# Exploring a minibinder for a WbqC-like protein

The target is a WbqC-like protein from Weeksellaceae.

Target sequence: MFTFVANHMELNTFSAQYFPPIRFFADFLVQKSPCIDVFENYQKQTYRNRCHILSPNGLQKLVVPIAHTGNRAMKDLQISYAQDWQKEHLRSFEAAYRRSPYFEYYEDDLMPVFEKKHKFLLDLNLEILEQLLSLLQVEKTFSLSESYVESPTRDFRQAYDAKNPVVDLPEYVQVFSEKLHFHPDLSVVDLLFNEGPQSIVYLKNLIQ

Starting binder sequence: MELSPEQVKSLLEFFAKNKKGKKLGEKLEKMSPEEVLKIPGIKKMFNKILERLLKEPEYREKVEKFLKENGIKLDQ

Predicted structure:
């Protein structure tokens, strides 16, 4: 008689990621009510504070430096500004994507994320996520956890391995793929800058 | 923004001949204007690109002339 929503709350749970990979977005968009666990502990060398792009010189990893404050939870993790990483990341996006079909359309909406010095990594990642959803023209709501999610319905917090990205994604033309070959499962910005409004079609086709 | 297929063709040629928007123009010129118009949100994207170029001193005059010659009107 009653809907499963009334008797069963799905808690399909993700991490907050920095310019997340294509596979993250495909999985995130298929969830009816995805949840981001903001109480989970940070894990080094993960997409929580890094993203992958295709530069003129090949795969490039952009890493947001973390301040050494002793805090472990994502909601409390602070960004270090000892290095001028925002300028470096901005220059890297420009070098990688200036010549892509859609960079000029999206740059004024996306690159300003580097003009604000966020204290917490979570706030940066959430701002980027909201902006990317807007640019993909997707109306997707999600929740933030109110405590560590101990028993998720599906647990995506460990699903995206930055050391072993997904290799079998359908190809699309990338700025440098003619010289460097196609690089799958980069940050969704690689898809967005190269495919623009058709990026959502690509993401939906990944969901079988 | 409202665009005819003929105006889409002219717009894509304009993008392809300029440093700004060249790759977009070249990519979309491979499609028919009717196919381009079916891309979700494409008119909003074109409007935003043209508005941005109007704010750049290098492009302002070129874009104003193009819009007038082709009868293209931007959203307010």
């Amino acid at each position: 008689m009653f809907t499963f929503v009334a008797n069963h709350m799905e808690l399909n749970t993700f991490s907050a990621q920095y310019f997340p990979p294509i596979r993250f977005f495909a999985d995130f968009l298929v969830q009816k009510s995805p949840c981001i666990d903001v109480f989970e502990n940070y894990q080094k060398q993960t997409y929580r504070n890094r993203c992958h792009i295709l530069s003129p010189n090949g795969l490039q990893k952009l890493v947001v430096p973390i301040a050494h404050t002793g805090n472990r939870a994502m909601k409390d993790l602070q960004i270090s500004y000892a290095q001028d990483w925002q300028k470096e990341h901005l220059r890297s996006f420009e070098a990688a994507y200036r010549r892509s079909p859609y960079f000029e359309y999206y740059e004024d909406d996306l690159m300003p994320v580097f003009e604000k010095k966020h204290k917490f990594l979570l706030d940066l990642n959430l701002e980027i996520l909201e902006q990317l959803l807007s640019l993909l023209q997707v109306e997707k709501t999600f929740s933030l956890s109110e405590s560590y999610v101990e028993s998720p319905t599906r647990d995506f917090r460990q699903a995206y391995d930055a050391k072993n990205p997904v290799v079998d994604l359908p190809e699309y033309v990338q700025v440098f793929s003619e010289k460097l070959h196609f690089h799958p499962d980069l940050s969704v910005v690689d898809l967005l800058f190269n495919e623009g409004p058709q990026s959502i079609v690509y993401l939906k086709n990944l969901i079988q | 923004m409202e665009l005819s297929p003929e105006q889409v063709k002219s717009l894509l040629e304009f993008f392809a001949k300029n440093k700004k928007g060249k790759k977009l123009g070249e990519k979309l010129e491979k499609m028919s204007p009717e196919e381009v118009l079916k891309i979700p949100g494409i008119k909003k994207m074109f409007n935003k690109i043209l508005e941005r170029l109007l704010k750049e001193p290098e492009y302002r005059e070129k874009v104003e002339k193009f819009l007038k010659e082709n009868g293209i009107k931007l959203d307010q």

All structures and binding effects described here are computed, and none has been measured.

## 1. Leu12, Leu24 and Lys44

What happens when the binder has alanine in place of both Leu12 and Leu24, and phenylalanine in place of Lys44? Leu24 rests against target Pro101 and Tyr102, Lys44 grazes target Tyr105, and Leu12 makes no lasting target contact.

Predicted binding is much weaker than for the starting design. The mutant cannot be placed reliably on the target. Shrinking Leu24 may remove useful hydrophobic packing, but the replacements cannot be judged separately.

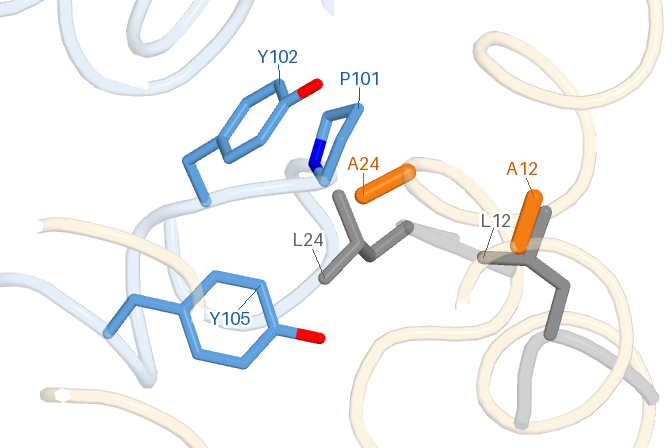
Alanine in place of Leu12 and Leu24, with old side chains gray, new ones orange, and target Pro101, Tyr102 and Tyr105 blue. The close-ups each come from a single predicted structure, whose polar contacts are dashed; the text goes by what most predictions agree on, which may be fewer bonds.

## 2. Lys27

What does leucine in place of binder Lys27 do? The lysine lies against target Pro101 and Tyr102 and forms a salt bridge with Glu195.

The replacement is predicted to destabilize the complex greatly, leaving no dependable binding geometry. Leucine is shorter and uncharged, so lost reach and charge pairing are likely causes.

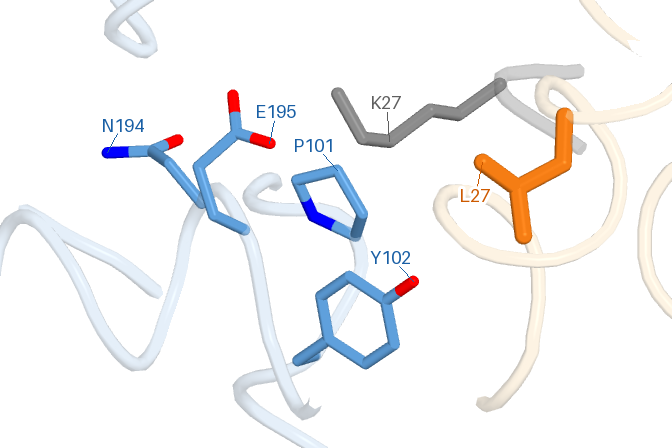
Leucine in place of Lys27, overlaid on the earlier pose, with target Pro101, Tyr102 and Glu195.

## 3. Lys23, Leu28 and Lys44

How does the binder fare with leucine in place of Lys23, lysine in place of Leu28 and arginine in place of Lys44? Lys23 contacts target Arg99 and Pro101, while Leu28 and Lys44 only brush target Tyr102 and Tyr105, respectively.

This mutant underperforms badly in silico. Its placement is uncertain, so contacts cannot show which replacement is responsible.

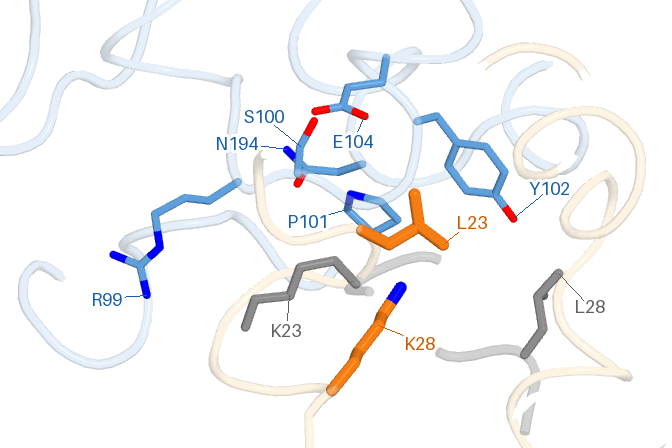
Leucine in place of Lys23 and lysine in place of Leu28, with target Arg99, Pro101 and Tyr102.

## 4. Leu24, Leu28 and Lys48

What follows from isoleucine in place of binder Leu24, methionine in place of Leu28 and phenylalanine in place of Lys48? Leu24 meets target Pro101 and Tyr102, and Leu28 skims the latter. Lys48 leans on target Tyr105 and pairs with Asp109.

Binding is predicted to be far weaker, with no clear docking position. Phenylalanine cannot keep the salt bridge, and isoleucine's earlier branching may disturb packing; either could contribute.

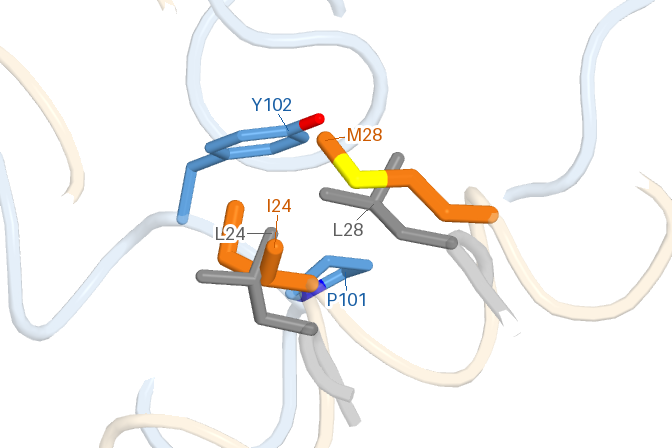
Isoleucine in place of Leu24 and methionine in place of Leu28, overlaid on the earlier pose, with target Pro101 and Tyr102.

## 5. Lys20, Ile39 and Ile42

What if the binder carries arginine in place of Lys20, lysine in place of Ile39 and methionine in place of Ile42? Among the loop residues, Lys20 grazes target Glu104 and Ile39 sits against target Pro197 and Gln198. Ile42 has no consistent target partner.

The complex is predicted to be much less stable, and its arrangement is unresolved. Putting a charge at the hydrophobic Ile39 contact is one possible cause.

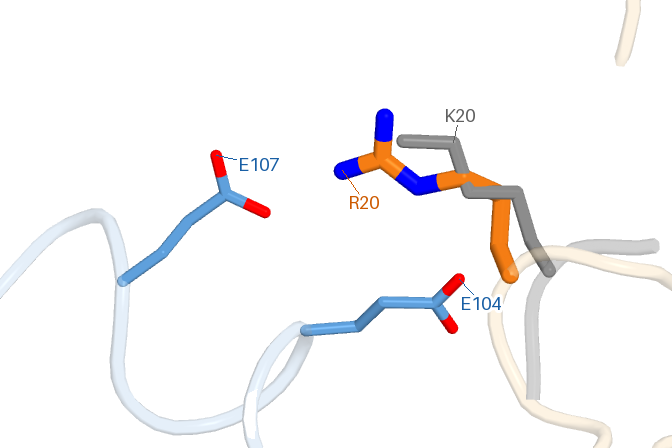
Arginine in place of Lys20, overlaid on the earlier pose, with target Glu104 and Glu107.

## 6. Lys27

How does arginine in place of binder Lys27 compare? This helix 2 lysine touches target Pro101 and Tyr102 and pairs with Glu195.

Predicted binding is essentially unchanged, and lysine stays. Arginine loses the salt bridge but contacts target Pro101 and Val173 and hydrogen-bonds to the Asn194 backbone. A long, positive side chain can apparently find compensating polar contacts that leucine cannot.

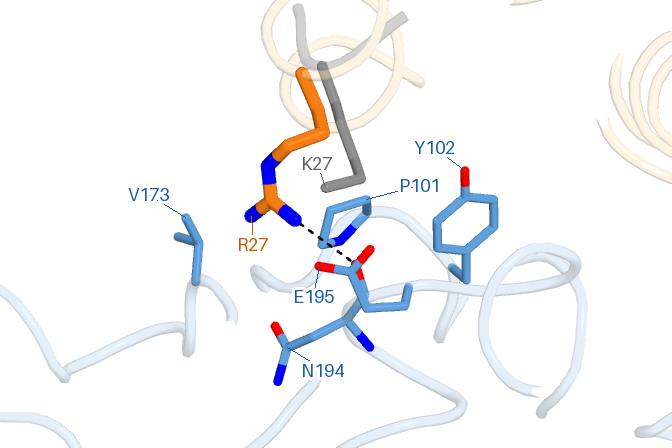
Arginine in place of Lys27, with target Pro101, Val173, Asn194 and Glu195.

## 7. Lys23, Lys44 and Arg52

What comes of leucine in place of binder Lys23, isoleucine in place of Lys44 and phenylalanine in place of Arg52? Lys23 meets target Arg99 and Pro101, and Lys44 brushes target Tyr105. Arg52 lies against that tyrosine, hydrogen-bonds to the target backbone at Glu104 and Tyr105, and pairs with Asp108.

In silico, the mutant underperforms by a wide margin and has no trustworthy pose. Phenylalanine cannot reproduce arginine's polar bonds, which may explain part of the loss.

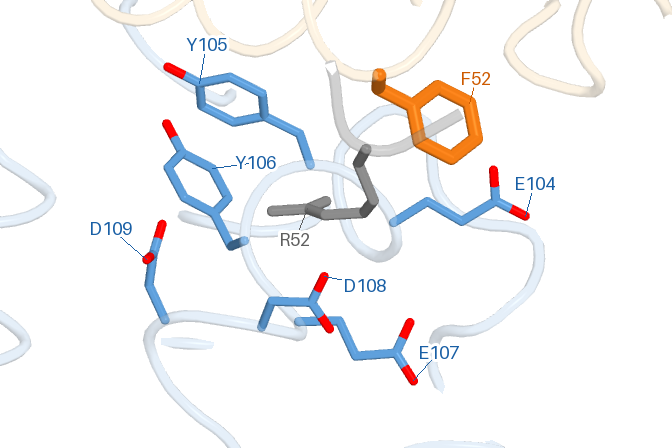
Phenylalanine in place of Arg52, with target Glu104 through Asp109.

## 8. Ile39

What is the effect of phenylalanine in place of binder Ile39, which contacts target Pro197 and Gln198?

Predicted binding is weaker, and the new contacts are uncertain. Both side chains are hydrophobic, so size or shape probably matters in this loop.

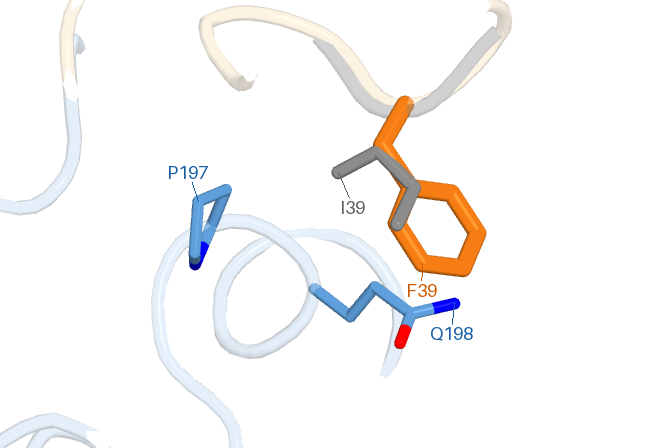
Phenylalanine in place of Ile39, overlaid on the earlier pose, with target Pro197 and Gln198.

## 9. Lys44, Met45 and Lys48

How does binder helix 4 respond to phenylalanine in place of both Lys44 and Lys48, and valine in place of Met45? All three touch target Tyr105, Lys44 only faintly. Met45 also reaches target Tyr102 and Pro197, and Lys48 pairs with target Asp109.

Together they are predicted to destabilize the complex severely, and no reliable pose emerges. Valine's short reach or the missing salt bridge could be responsible.

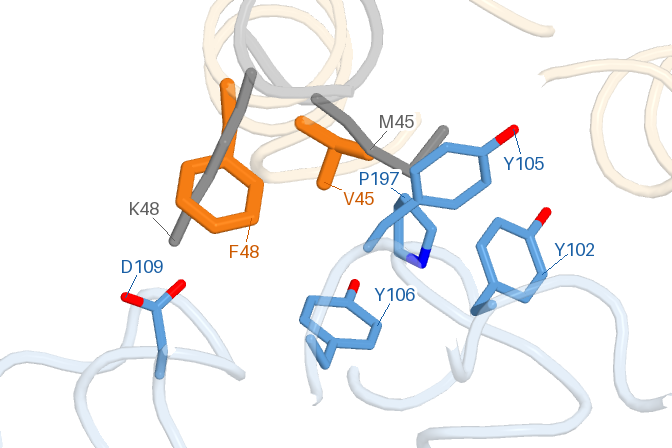
Valine in place of Met45 and phenylalanine in place of Lys48, with target Tyr102, Tyr105, Asp109 and Pro197.

## 10. Gly21

What happens with tyrosine in place of binder Gly21? This loop glycine hydrogen-bonds through its backbone to target Glu104.

Predicted binding is much stronger, and this mutant succeeds the starting binder as the best design so far. Tyr21 lies against target Glu104 and Tyr105, and probably helps by covering surface that glycine leaves bare. Binder Arg52 gains a salt bridge to target Asp109 and loses its bond to the Glu104 backbone.

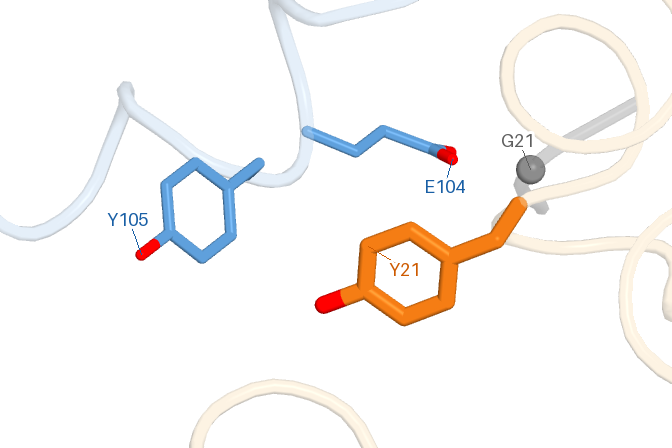
Tyrosine in place of Gly21, with target Glu104 and Tyr105.

## 11. Met45

With Tyr21 retained, what does phenylalanine in place of binder Met45 do? The methionine contacts target Tyr102, Tyr105 and Pro197.

The mutant underperforms the best design so far in silico. The binder shifts, and Phe45 meets target Glu104 and Tyr105. Binder Tyr21 gains a hydrogen bond to the glutamate but leaves the tyrosine. In these surroundings, the rigid ring may not fit where flexible methionine does.

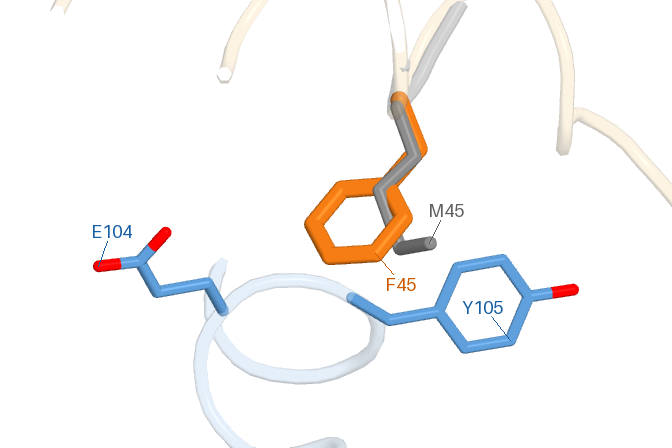
Phenylalanine in place of Met45, with the old binder overlaid on the new pose beside target Glu104 and Tyr105.

## 12. Lys23

What about glutamine in place of binder Lys23, which now rests against target Arg99 and Ser100?

Much weaker binding is predicted. Glutamine contacts target Pro101 and Val175, hydrogen-bonding to the latter's backbone. The binder moves, separating its Tyr21 from target Tyr105 and its Leu24 from target Tyr102. These losses seem to outweigh the contacts gained.

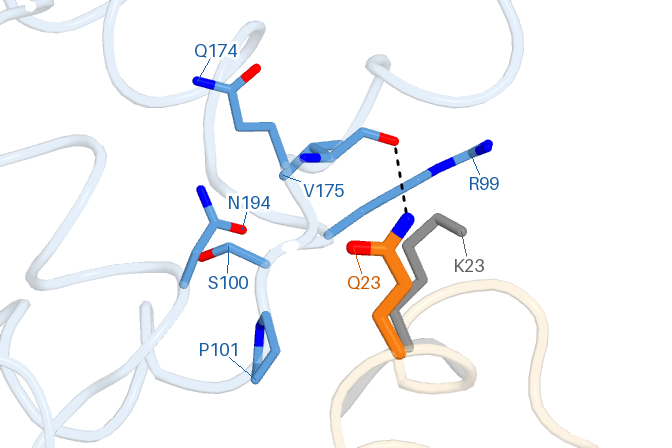
Glutamine in place of Lys23, with the old binder overlaid on the new pose beside target Arg99, Ser100, Pro101 and Val175.

## 13. Arg52

How does leucine in place of binder Arg52 fare? The arginine touches target Tyr105, hydrogen-bonds to its backbone and pairs with Asp109.

Leucine is predicted to destabilize the complex sharply, leaving the binder's position in doubt. As with phenylalanine here, a hydrophobic side chain seems a poor substitute for charge and hydrogen bonding beside this acidic patch.

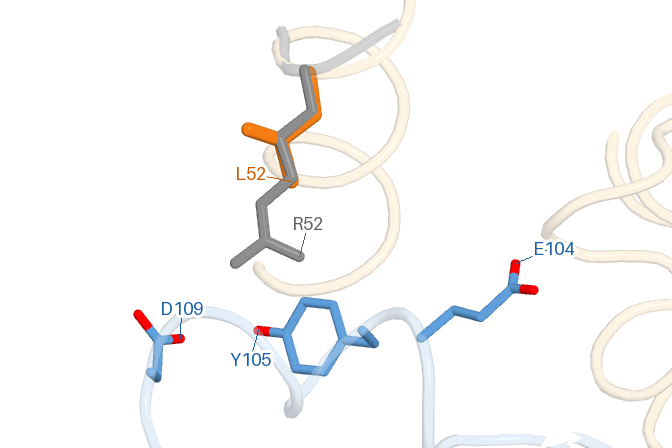
Leucine in place of Arg52, with target Glu104, Tyr105 and Asp109.

## 14. Lys44, Met45 and Ile49

What results from phenylalanine in place of both binder Lys44 and Met45, and alanine in place of Ile49? Lys44 now lacks a steady target partner, Met45 contacts target Tyr102, Tyr105 and Pro197, and Ile49 touches target Tyr105.

Predicted binding is stronger, and all three replacements join Tyr21 in the best design so far. Phe44 reaches target Gln137. Phe45 keeps methionine's partners and adds a hydrogen bond from its backbone to target Tyr105, which Ala49 still touches. Binder Leu24 also gains a backbone hydrogen bond with target Pro101.

Since Phe45 alone underperforms, the small alanine one helical turn away may make room for its ring, though Phe44 could also contribute.

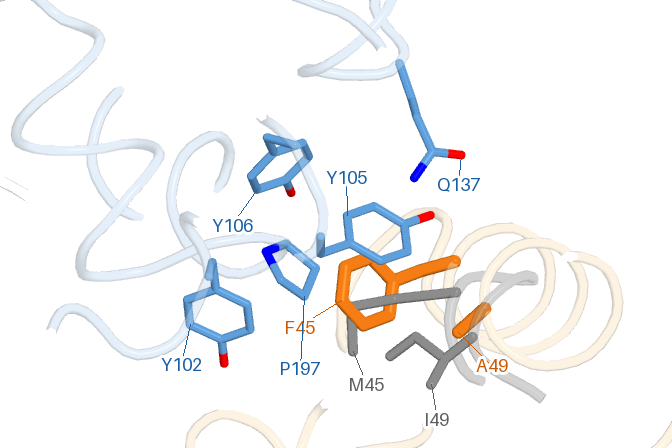
Phenylalanine in place of Met45 and alanine in place of Ile49, with target Tyr102, Tyr105, Gln137 and Pro197.

## 15. Ala49

What changes with leucine in place of binder Ala49, which touches target Tyr105?

Predicted binding is weaker, so alanine stays. Leucine still meets that tyrosine and binder Arg52 regains packing against it, but binder Phe45 loses its backbone hydrogen bond. This supports the idea that Phe45 needs a small neighbor.

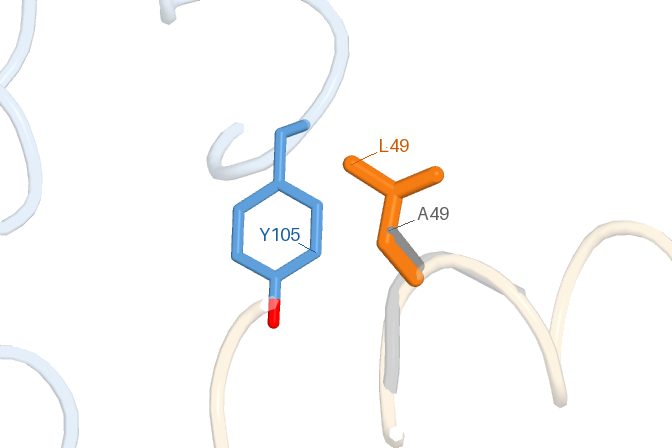
Leucine in place of Ala49, with target Tyr105.

## What the predictions favor

Mutant 14 is the overall best, with much stronger predicted binding than the starting design. It carries Tyr21, Phe44, Phe45 and Ala49.

Final binder sequence: MELSPEQVKSLLEFFAKNKKYKKLGEKLEKMSPEEVLKIPGIKFFFNKALERLLKEPEYREKVEKFLKENGIKLDQ

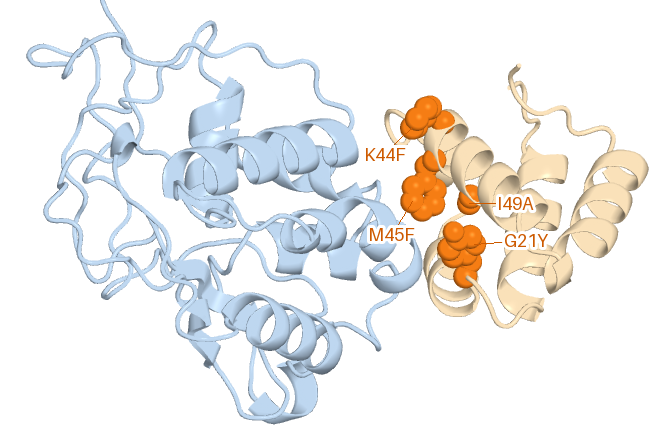
The final complex, with the target pale blue, the binder pale orange and side chains that differ from the start as orange spheres.

The predictions favor covering target Tyr102, Tyr105 and Pro197 with aromatic and hydrophobic side chains. On the binder, this means tyrosine at 21 and phenylalanine at 45, the latter accompanied by a small residue at 49 and phenylalanine at 44. Binder Leu24 and Ile39 extend the packing.

Around this patch, they favor long, positive binder side chains: lysine at 23, lysine or arginine at 27, and Lys48 and Arg52 facing target Asp109. The evidence for positions 24, 44 and 48 comes only from combined replacements.

They disfavor leucine at binder position 27 or 52, glutamine at 23, phenylalanine at 39, and a bulky residue at 49 beside Phe45.